# Mutating an antibody Fv against 7,8-dihydroneopterin aldolase

Our target was 7,8-dihydroneopterin aldolase: MADDDLNRATIVPLPARPGLRRVFVRNYTAQARIGVWDHEKQAPQPVRISVDLSVLENGPHHGDELDGVVCYQDVVDTIDFILAGGHIQLVETLAERIAEQTLCDRRVVSVRVMVEKTTAVDGADSVGVEIERHRRA

We started from this Fv, numbered sequentially along each chain: VH: EVQLQQSGAELVRAGSSVKMSCKASGYTIVPMSDNWVKQRPGQGLEWIGYISEFDGDTKYNEKFKGKTTLTVDKSSSTAYMQLRSLTSEDSAVYFCARFTLTKTRRFRAYWGQGTTLTVSS VL: DISMTQGTSSLSARLGDRVTISCRASQDIDNQLNWYQQKPDGTVSLLIYYASNLKSGVPSRFSGSGSGTDYSLTISTLEQEDIATYFCQQIDDVPWTFGGGTKLEIK

Co-folded model of the target and the binder:
């Protein structure tokens, strides 16, 4: 008996993962006080922000109720709140703040944030950063 | 659904201080404020102040400045209110409440069960 | 400070009655007004936010109206479970003051 298991390659299936839902905001445009250069500190500039959440599903349908789901409007409201909070020097800092706040909700297992300056470099459609952050196990 | 659990009833002497806690089951994506509200027996609700869960900013009702200190420990999801120089006028039920911090399309409010404070002479 | 005045401190009504509770602010608060219910056991919960928006899960017999300085909470058909004290609160400017409350009783 024991040798039969050793004589065959055993394929161990990956553990079943809980269901995940993607919730996203793509290409949200806003004016931001952002950047390290003196001209950037004098006036806001356009930014384009994308946020992509992976969210745990909490069983069957929530009965078509807004309160039962992670809402993309909450993401937009959070972006606006962070942008209203004064000058931010680095696009990385803005992205990190957005990621940290969305991960405060325990249903969010990971987030991807992209922050683009759309007018900072002539000839480029945009320049920026994209980060991905995961809830620690 | 965020749930708020407050610390147990307190019996303290006049002139002393007390620190109450309010533990949340978690946070939401939308930035929230941790608010404290006083209710004396048979009386209405009186807003004491809030502390921002986002950056720790505090706002106090002027009546309670000097009387109260609000803090938050984000790692334990716990807000605290300290009351000092207690008098019999401080005997009340104190609620914590989590309110939406900024103007959003949907306002959220979550209330704790209240903590009874009795100040003895 | 913005003061909030509720028109009466107590109100008696029969089951099935239409009940209206008033709230007046000392200045225009731009619909930044919430209504709360405090049950006899002390439990407080949100009913209406931003003057007229019904919180999810609150029965549709509750509604809010008003603007500027004058606001109202209406219960279209009073039920036994609606025995409670009702508070308005302005959130336009700190301190976020409450009205004095209106205790609703069934006669």
């Amino acid at each position: 008996m024991a040798d039969d298991d050793l004589n065959r390659a055993t394929i161990v299936p990956l553990p079943a993962r809980p269901g995940l839902r993607r919730v996203f905001v793509r290409n949200y445009t806003a004016q931001a006080r952002i950047g390290v250069w003196d001209h950037e500190k004098q006036a806001p500039q356009p930014v384009r922000i994308s946020v992509d959440l992976s969210v745990l599903e909490n069983g069957p349908h929530h009965g078509d109720e807004l309160d039962g789901v992670v809402c993309y409007q909450d993401v937009v409201d959070t972006i606006d709140f962070i942008l209203a909070g004064g000058h931010i020097q680095l696009v990385e800092t803005l992205a990190e703040r957005i990621a940290e706040q969305t991960l405060c909700d325990r249903r969010v297992v990971s987030v991807r944030v992209m922050v683009e300056k759309t007018t900072a470099v002539d000839g480029a459609d945009s320049v920026g950063v994209e980060i991905e952050r995961h809830r620690r196990a | 659904e965020v749930q708020l659990q407050q610390s147990g009833a307190e019996l303290v002497r006049a002139g002393s201080s007390v620190k109450m806690s309010c533990k949340a089951s978690g946070y939401t994506i939308v930035p929230m404020s941790d608010n404290w509200v006083k209710q004396r027996p048979g009386q209405g609700l009186e807003w004491i102040g809030y502390i921002s869960e986002f950056d720790g900013d505090t706002k106090y009702n002027e009546k309670f400045k000097g009387k109260t200190t609000l803090t938050v420990d984000k790692s334990s999801s716990t807000a605290y209110m300290q009351l000092r120089s207690l008098t019999s006028e401080d005997s009340a039920v104190y609620f914590c409440a989590r309110f939406t911090l900024t103007k959003t399309r949907r306002f959220r409010a979550y209330w704790g069960q209240g903590t009874t404070l009795t100040v003895s002479s | 400070d913005i003061s909030m005045t509720q028109g009466t401190s107590s109100l008696s009504a029969r089951l099935g009655d239409r009940v209206t509770i008033s709230c007046r602010a000392s200045q225009d608060i731009d619909n930044q007004l919430n209504w709360y219910q405090q049950k006899p056991d002390g439990t407080v919960s949100l009913l209406i936010y931003y003057a007229s928006n019904l919180k999810s899960g609150v029965p549709s017999r509750f509604s809010g109206s008003g603007s500027g300085t004058d606001y109202s909470l209406t219960i279209s058909t009073l039920e036994q479970e609606d025995i409670a004290t009702y508070f308005c609160q302005q959130i336009d400017d700190v301190p976020w003051t409450f009205g004095g409350g209106t205790k609703l009783e069934i006669k």

Every structure and outcome here was computed, and none was confirmed by experiment.

## H:L101P

We began in CDR-H3 with H:L101P (H: and L: mark the heavy and light chains; target residues have no prefix). H:Leu101 rested against Phe81, on a target helix.

Checked in silico, the mutation looked like an upgrade and gave us a new lead. Proline kept that contact, while H:Thr102 left Phe81 and H:Phe54 reached Gln101. Proline's rigid ring may have steadied the loop.

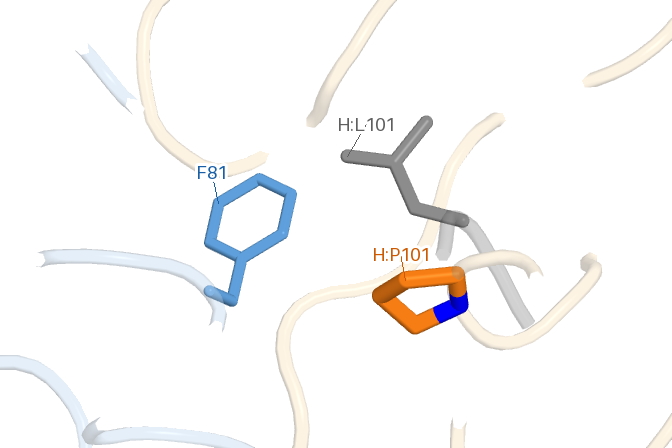
H:L101P beside Phe81, with the old side chain gray, the new one orange and the target blue. In every panel, a dashed line is a polar contact in that particular model; the discussion ignores those that don't recur across predictions.

## H:S52L and H:F54G

Next came CDR-H2, where H:Ser52 grazed Phe81 and H:Phe54 lay against Phe81, Ile82, Arg97 and Gln101.

H:S52L with H:F54G was expected to weaken the complex greatly, so we dropped both. Neither new residue held a steady contact, and Asp67 lost its bonds to H:Arg106 and L:Ser56. Removing the aromatic ring probably uncovered a hydrophobic patch, though leucine may share the blame.

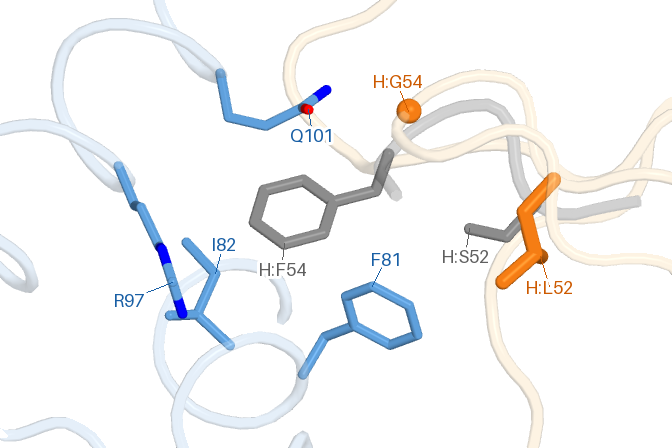
H:F54G and H:S52L with Phe81, Ile82, Arg97 and Gln101.

## H:T28V and H:R106T

In CDR-H1, H:Thr28 made a backbone hydrogen bond to Gln101. In CDR-H3, H:Arg106 touched Leu66 and formed a salt bridge with Asp67.

As far as predicted binding went, H:T28V with H:R106T was detrimental, and the current lead stood. Valine only brushed Gln101, and threonine hydrogen-bonded to Asp77. Apparently the new contacts could not repay the lost ones.

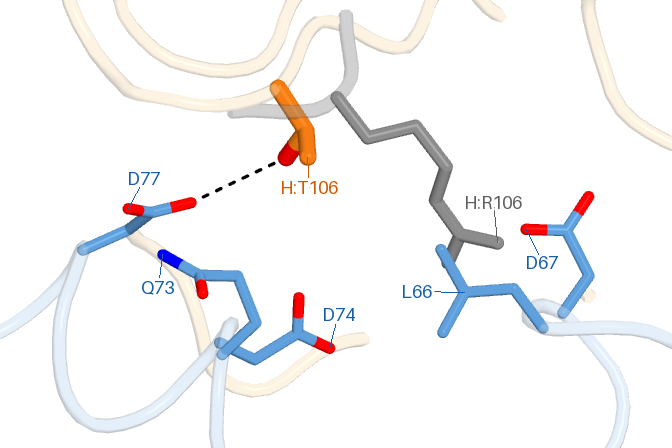
H:R106T with Leu66, Asp67, Gln73, Asp74 and Asp77.

## H:I29V and H:R105H

H:Ile29 sat among Val70, Asp74, Val75, Thr102, Asp105 and Val108, with backbone hydrogen bonds to Thr78 and Gln101. H:Arg105 touched Gln73 and paired with Asp77.

For this binder, H:I29V with H:R105H was predicted to help binding, and we kept both. Valine added a backbone hydrogen bond to Asp105, perhaps because its smaller size let the loop settle. Histidine hydrogen-bonded to Asp77 through both side chain and backbone. This step could not separate their contributions.

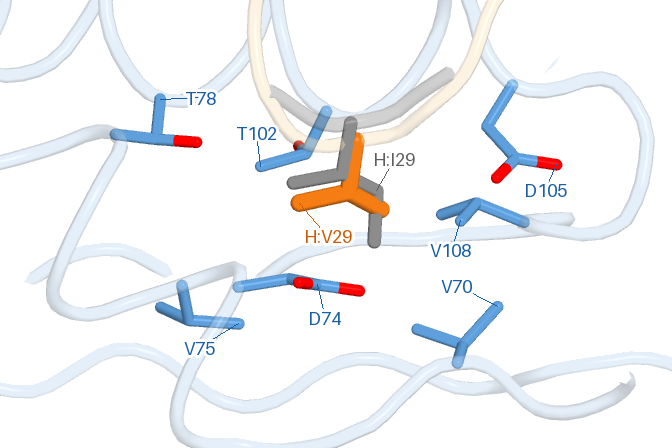
H:I29V among Val70, Asp74, Val75, Thr78, Thr102, Asp105 and Val108.

## H:V30I and H:T104S

H:Val30 only skimmed Asp74, Asp77, Thr78 and Gln101, while H:Thr104 leaned on Asp77.

In silico, H:V30I with H:T104S looked like an upgrade, and both joined the current lead. Isoleucine settled against Asp74 and Asp77, and serine stayed on Asp77. The longer isoleucine plausibly filled a gap, although either mutation could have mattered.

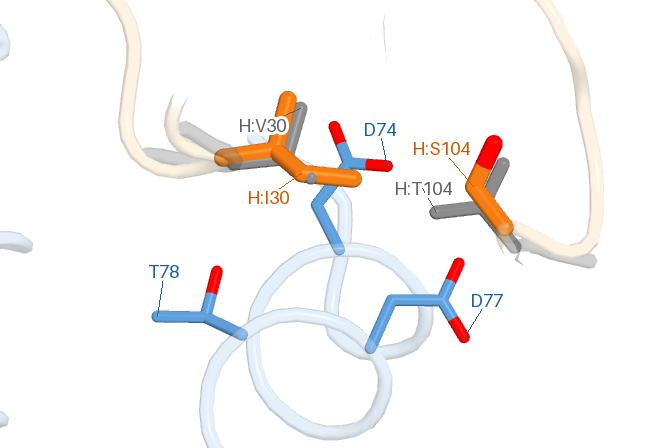
H:V30I and H:T104S with Asp74, Asp77 and Thr78.

## H:H105R

H:H105R restored arginine where histidine had hydrogen-bonded to Gln73 and Asp77.

This was expected to leave the complex about unchanged, so histidine stayed. Arginine lost those side-chain bonds but kept the backbone bond to Asp77, which perhaps sufficed. That hinted that the earlier gain owed more to H:I29V.

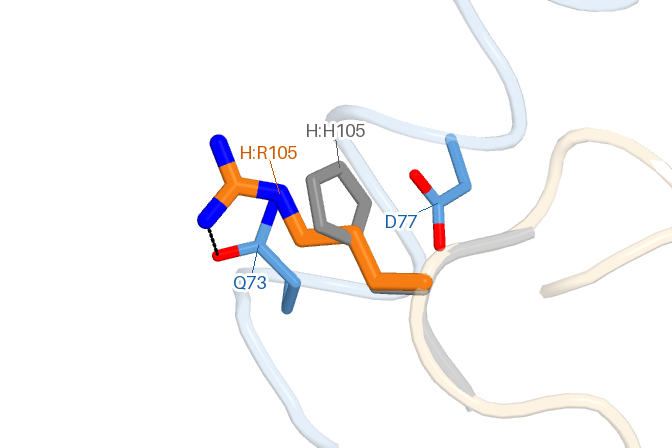
H:H105R beside Gln73 and Asp77.

## H:Y27W and H:R108S

H:Tyr27 of CDR-H1 lay against Cys104, and H:Arg108 of CDR-H3 formed a salt bridge with Asp74.

For modelled binding, H:Y27W with H:R108S was severely detrimental, and we kept neither. Tryptophan still met Cys104, but serine made no lasting contact, and H:Ile30 left Asp74. The lost bridge was a likely cost, even though H:Arg106 picked up Asp74; tryptophan's bulk may also have hurt.

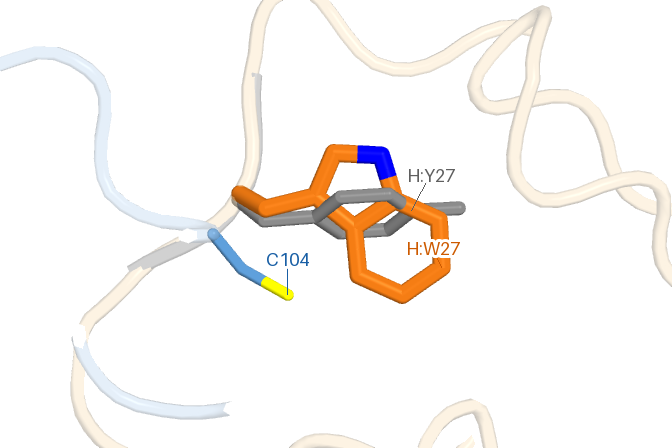
H:Y27W beside Cys104.

## H:P101V and H:S104T

Within CDR-H3, H:Pro101 touched Phe81 and H:Ser104 touched Asp77.

H:P101V with H:S104T was predicted to hinder binding, so the current lead held. The contacts were unchanged and did not explain the result.

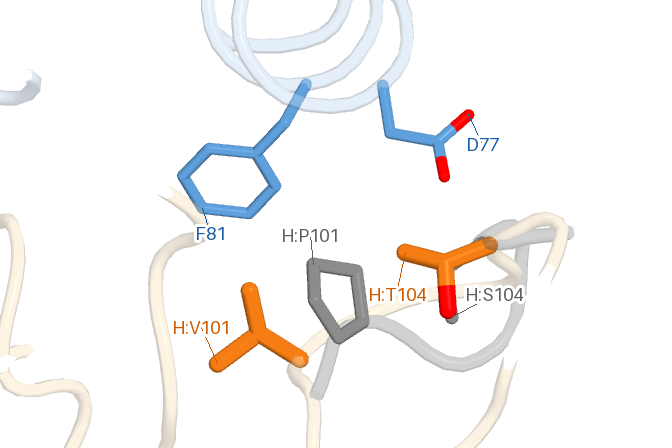
H:P101V and H:S104T with Asp77 and Phe81.

## H:T28K and H:H105R

This step combined H:T28K, where threonine had its backbone bond to Gln101, with H:H105R, where histidine engaged Gln73 and Asp77.

Checked computationally, the pair looked like a major downgrade and was dropped. Arginine bridged to Asp77 and Asp80, but lysine lost the Gln101 bond, and H:Arg106 left Leu66. Since H:H105R alone had been neutral, lysine was the likelier cause.

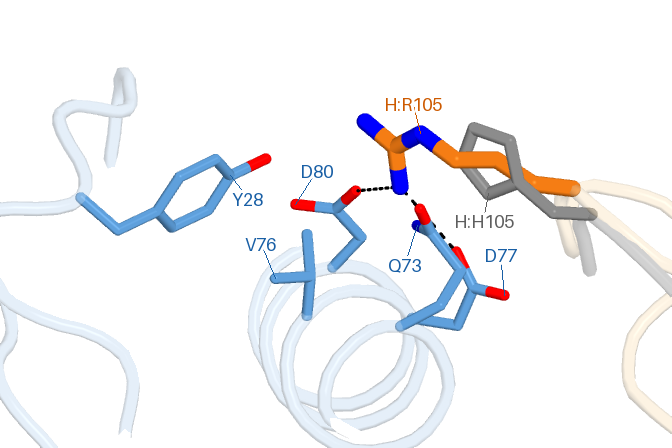
H:H105R with Tyr28, Gln73, Val76, Asp77 and Asp80.

## H:H105D

H:H105D put an acid in place of that same histidine, beside Gln73 and Asp77.

It was expected to weaken the complex, and we set it aside. Aspartate still touched Gln73 and kept the backbone bond to Asp77, but lost the side-chain bonds. Arginine had lost those without penalty, so repulsion from Asp77 seemed the better explanation.

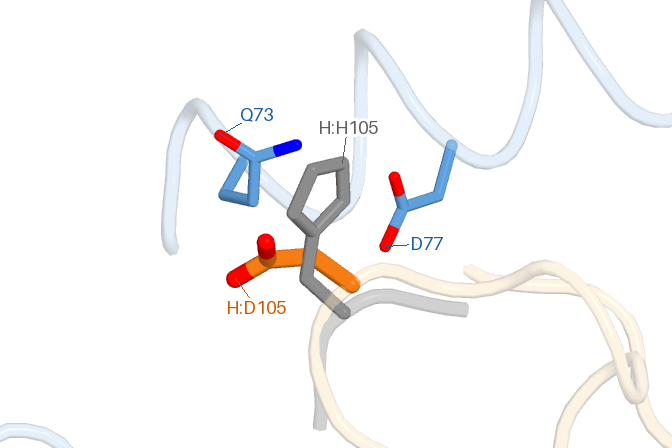
H:H105D beside Gln73 and Asp77.

## H:S52G and H:S104Q

We then changed H:Ser52, at the edge of Phe81, and H:Ser104, against Asp77.

As far as computed binding went, H:S52G with H:S104Q was highly detrimental, and both serines stayed. Glycine had no stable contact, glutamine remained on Asp77, and H:Ile30 lost touch with Asp77. Glutamine may have crowded that spot, or glycine loosened CDR-H2.

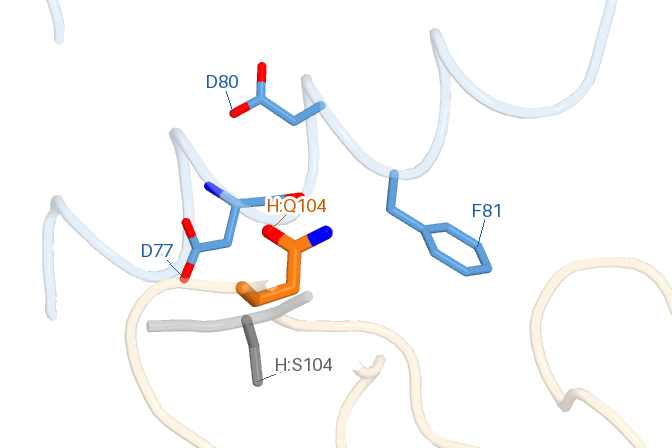
H:S104Q with Asp77, Asp80 and Phe81.

## H:F54Y and H:H105K

H:Phe54 covered Phe81, Ile82, Arg97 and Gln101, while H:His105 held Gln73 and Asp77.

For this binder, H:F54Y with H:H105K was predicted to be roughly binding-neutral, and we retained the current lead. Tyrosine kept only Phe81 and Ile82; lysine kept the Gln73 contact and the backbone bond to Asp77. Those may have been the contacts that mattered most.

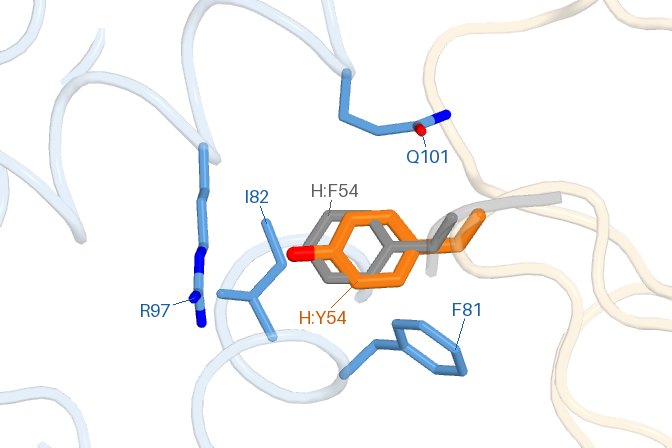
H:F54Y with Phe81, Ile82, Arg97 and Gln101.

## H:Y27E and L:S56K

H:Tyr27 rested on Cys104, and L:Ser56 of CDR-L2 hydrogen-bonded to Asp67.

In silico, H:Y27E with L:S56K looked like a downgrade and was not kept. Glutamate formed a salt bridge with Arg107, and lysine with Glu65. However, glutamate sat near the like-charged Asp105, and CDR-H1 lost the backbone bonds from H:Thr28 to Gln101 and H:Val29 to Asp105. Those costs probably outweighed the bridges.

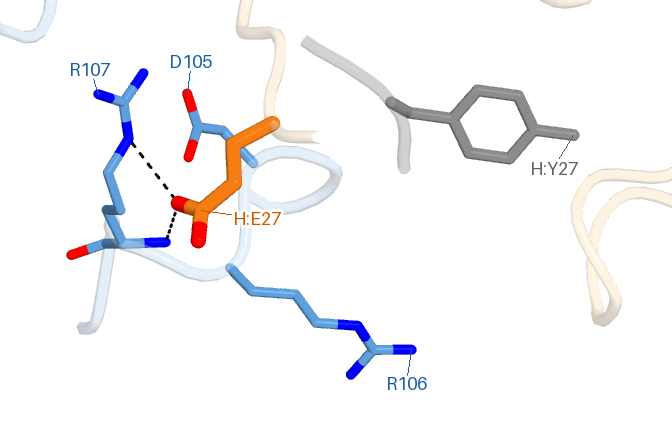
H:Y27E near Asp105, Arg106 and Arg107, with the old binder laid onto the new pose.

## H:Y27E

Here H:Y27E alone replaced the tyrosine on Cys104.

It was expected to weaken the complex sharply, so tyrosine stayed. Glutamate touched Cys104, but the pose shifted, the same backbone bonds vanished, and H:Val29 left Val75. An acid here seemed to unseat CDR-H1, and L:S56K may have softened the earlier loss.

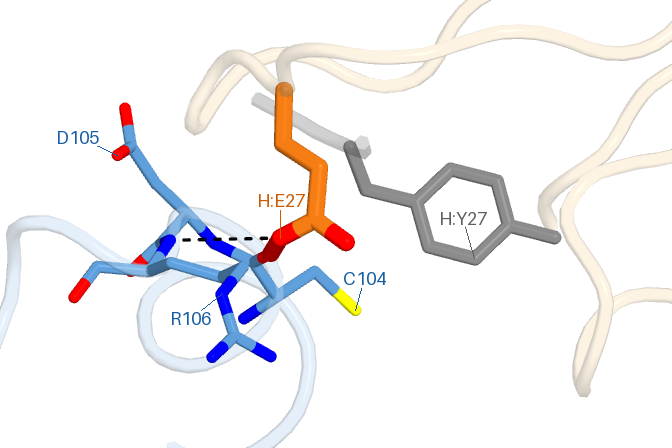
H:Y27E with Cys104, Asp105 and Arg106.

## The resulting design

The overall best carried H:I29V, H:V30I, H:L101P, H:T104S and H:R105H. It was predicted to bind far better than the start, with a confidently modelled interface.

Its sequence was: VH: EVQLQQSGAELVRAGSSVKMSCKASGYTVIPMSDNWVKQRPGQGLEWIGYISEFDGDTKYNEKFKGKTTLTVDKSSSTAYMQLRSLTSEDSAVYFCARFTPTKSHRFRAYWGQGTTLTVSS VL: DISMTQGTSSLSARLGDRVTISCRASQDIDNQLNWYQQKPDGTVSLLIYYASNLKSGVPSRFSGSGSGTDYSLTISTLEQEDIATYFCQQIDDVPWTFGGGTKLEIK

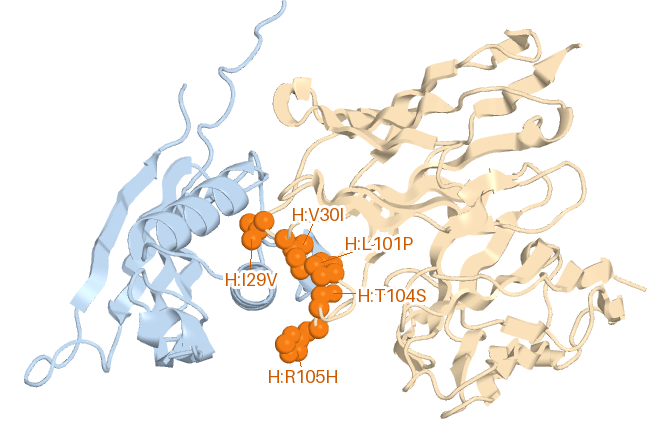
The whole complex, with the target pale blue, the binder pale orange and mutated side chains as orange spheres.

## What this target wanted

The predictions favored CDR-H1 anchored by backbone hydrogen bonds to Thr78, Gln101 and Asp105, with H:Tyr27 on Cys104, threonine at H:28, and aliphatic H:Val29 and H:Ile30. Around Phe81 they favored H:Pro31, H:Pro101 and an aromatic ring at H:54.

Along the acidic stretch, they favored H:Arg106 facing Asp67, H:Arg108 facing Asp74, and small H:Ser104 beside Asp77, with histidine or a basic residue at H:105.

They argued against acids at H:27 and H:105, and probably lysine at H:28. Less certainly, since those mutations came paired, they discouraged removing the arginines or the H:54 ring, replacing H:Ser52, or enlarging H:Ser104. New salt bridges did not rescue predicted binding when CDR-H1 lost backbone bonds.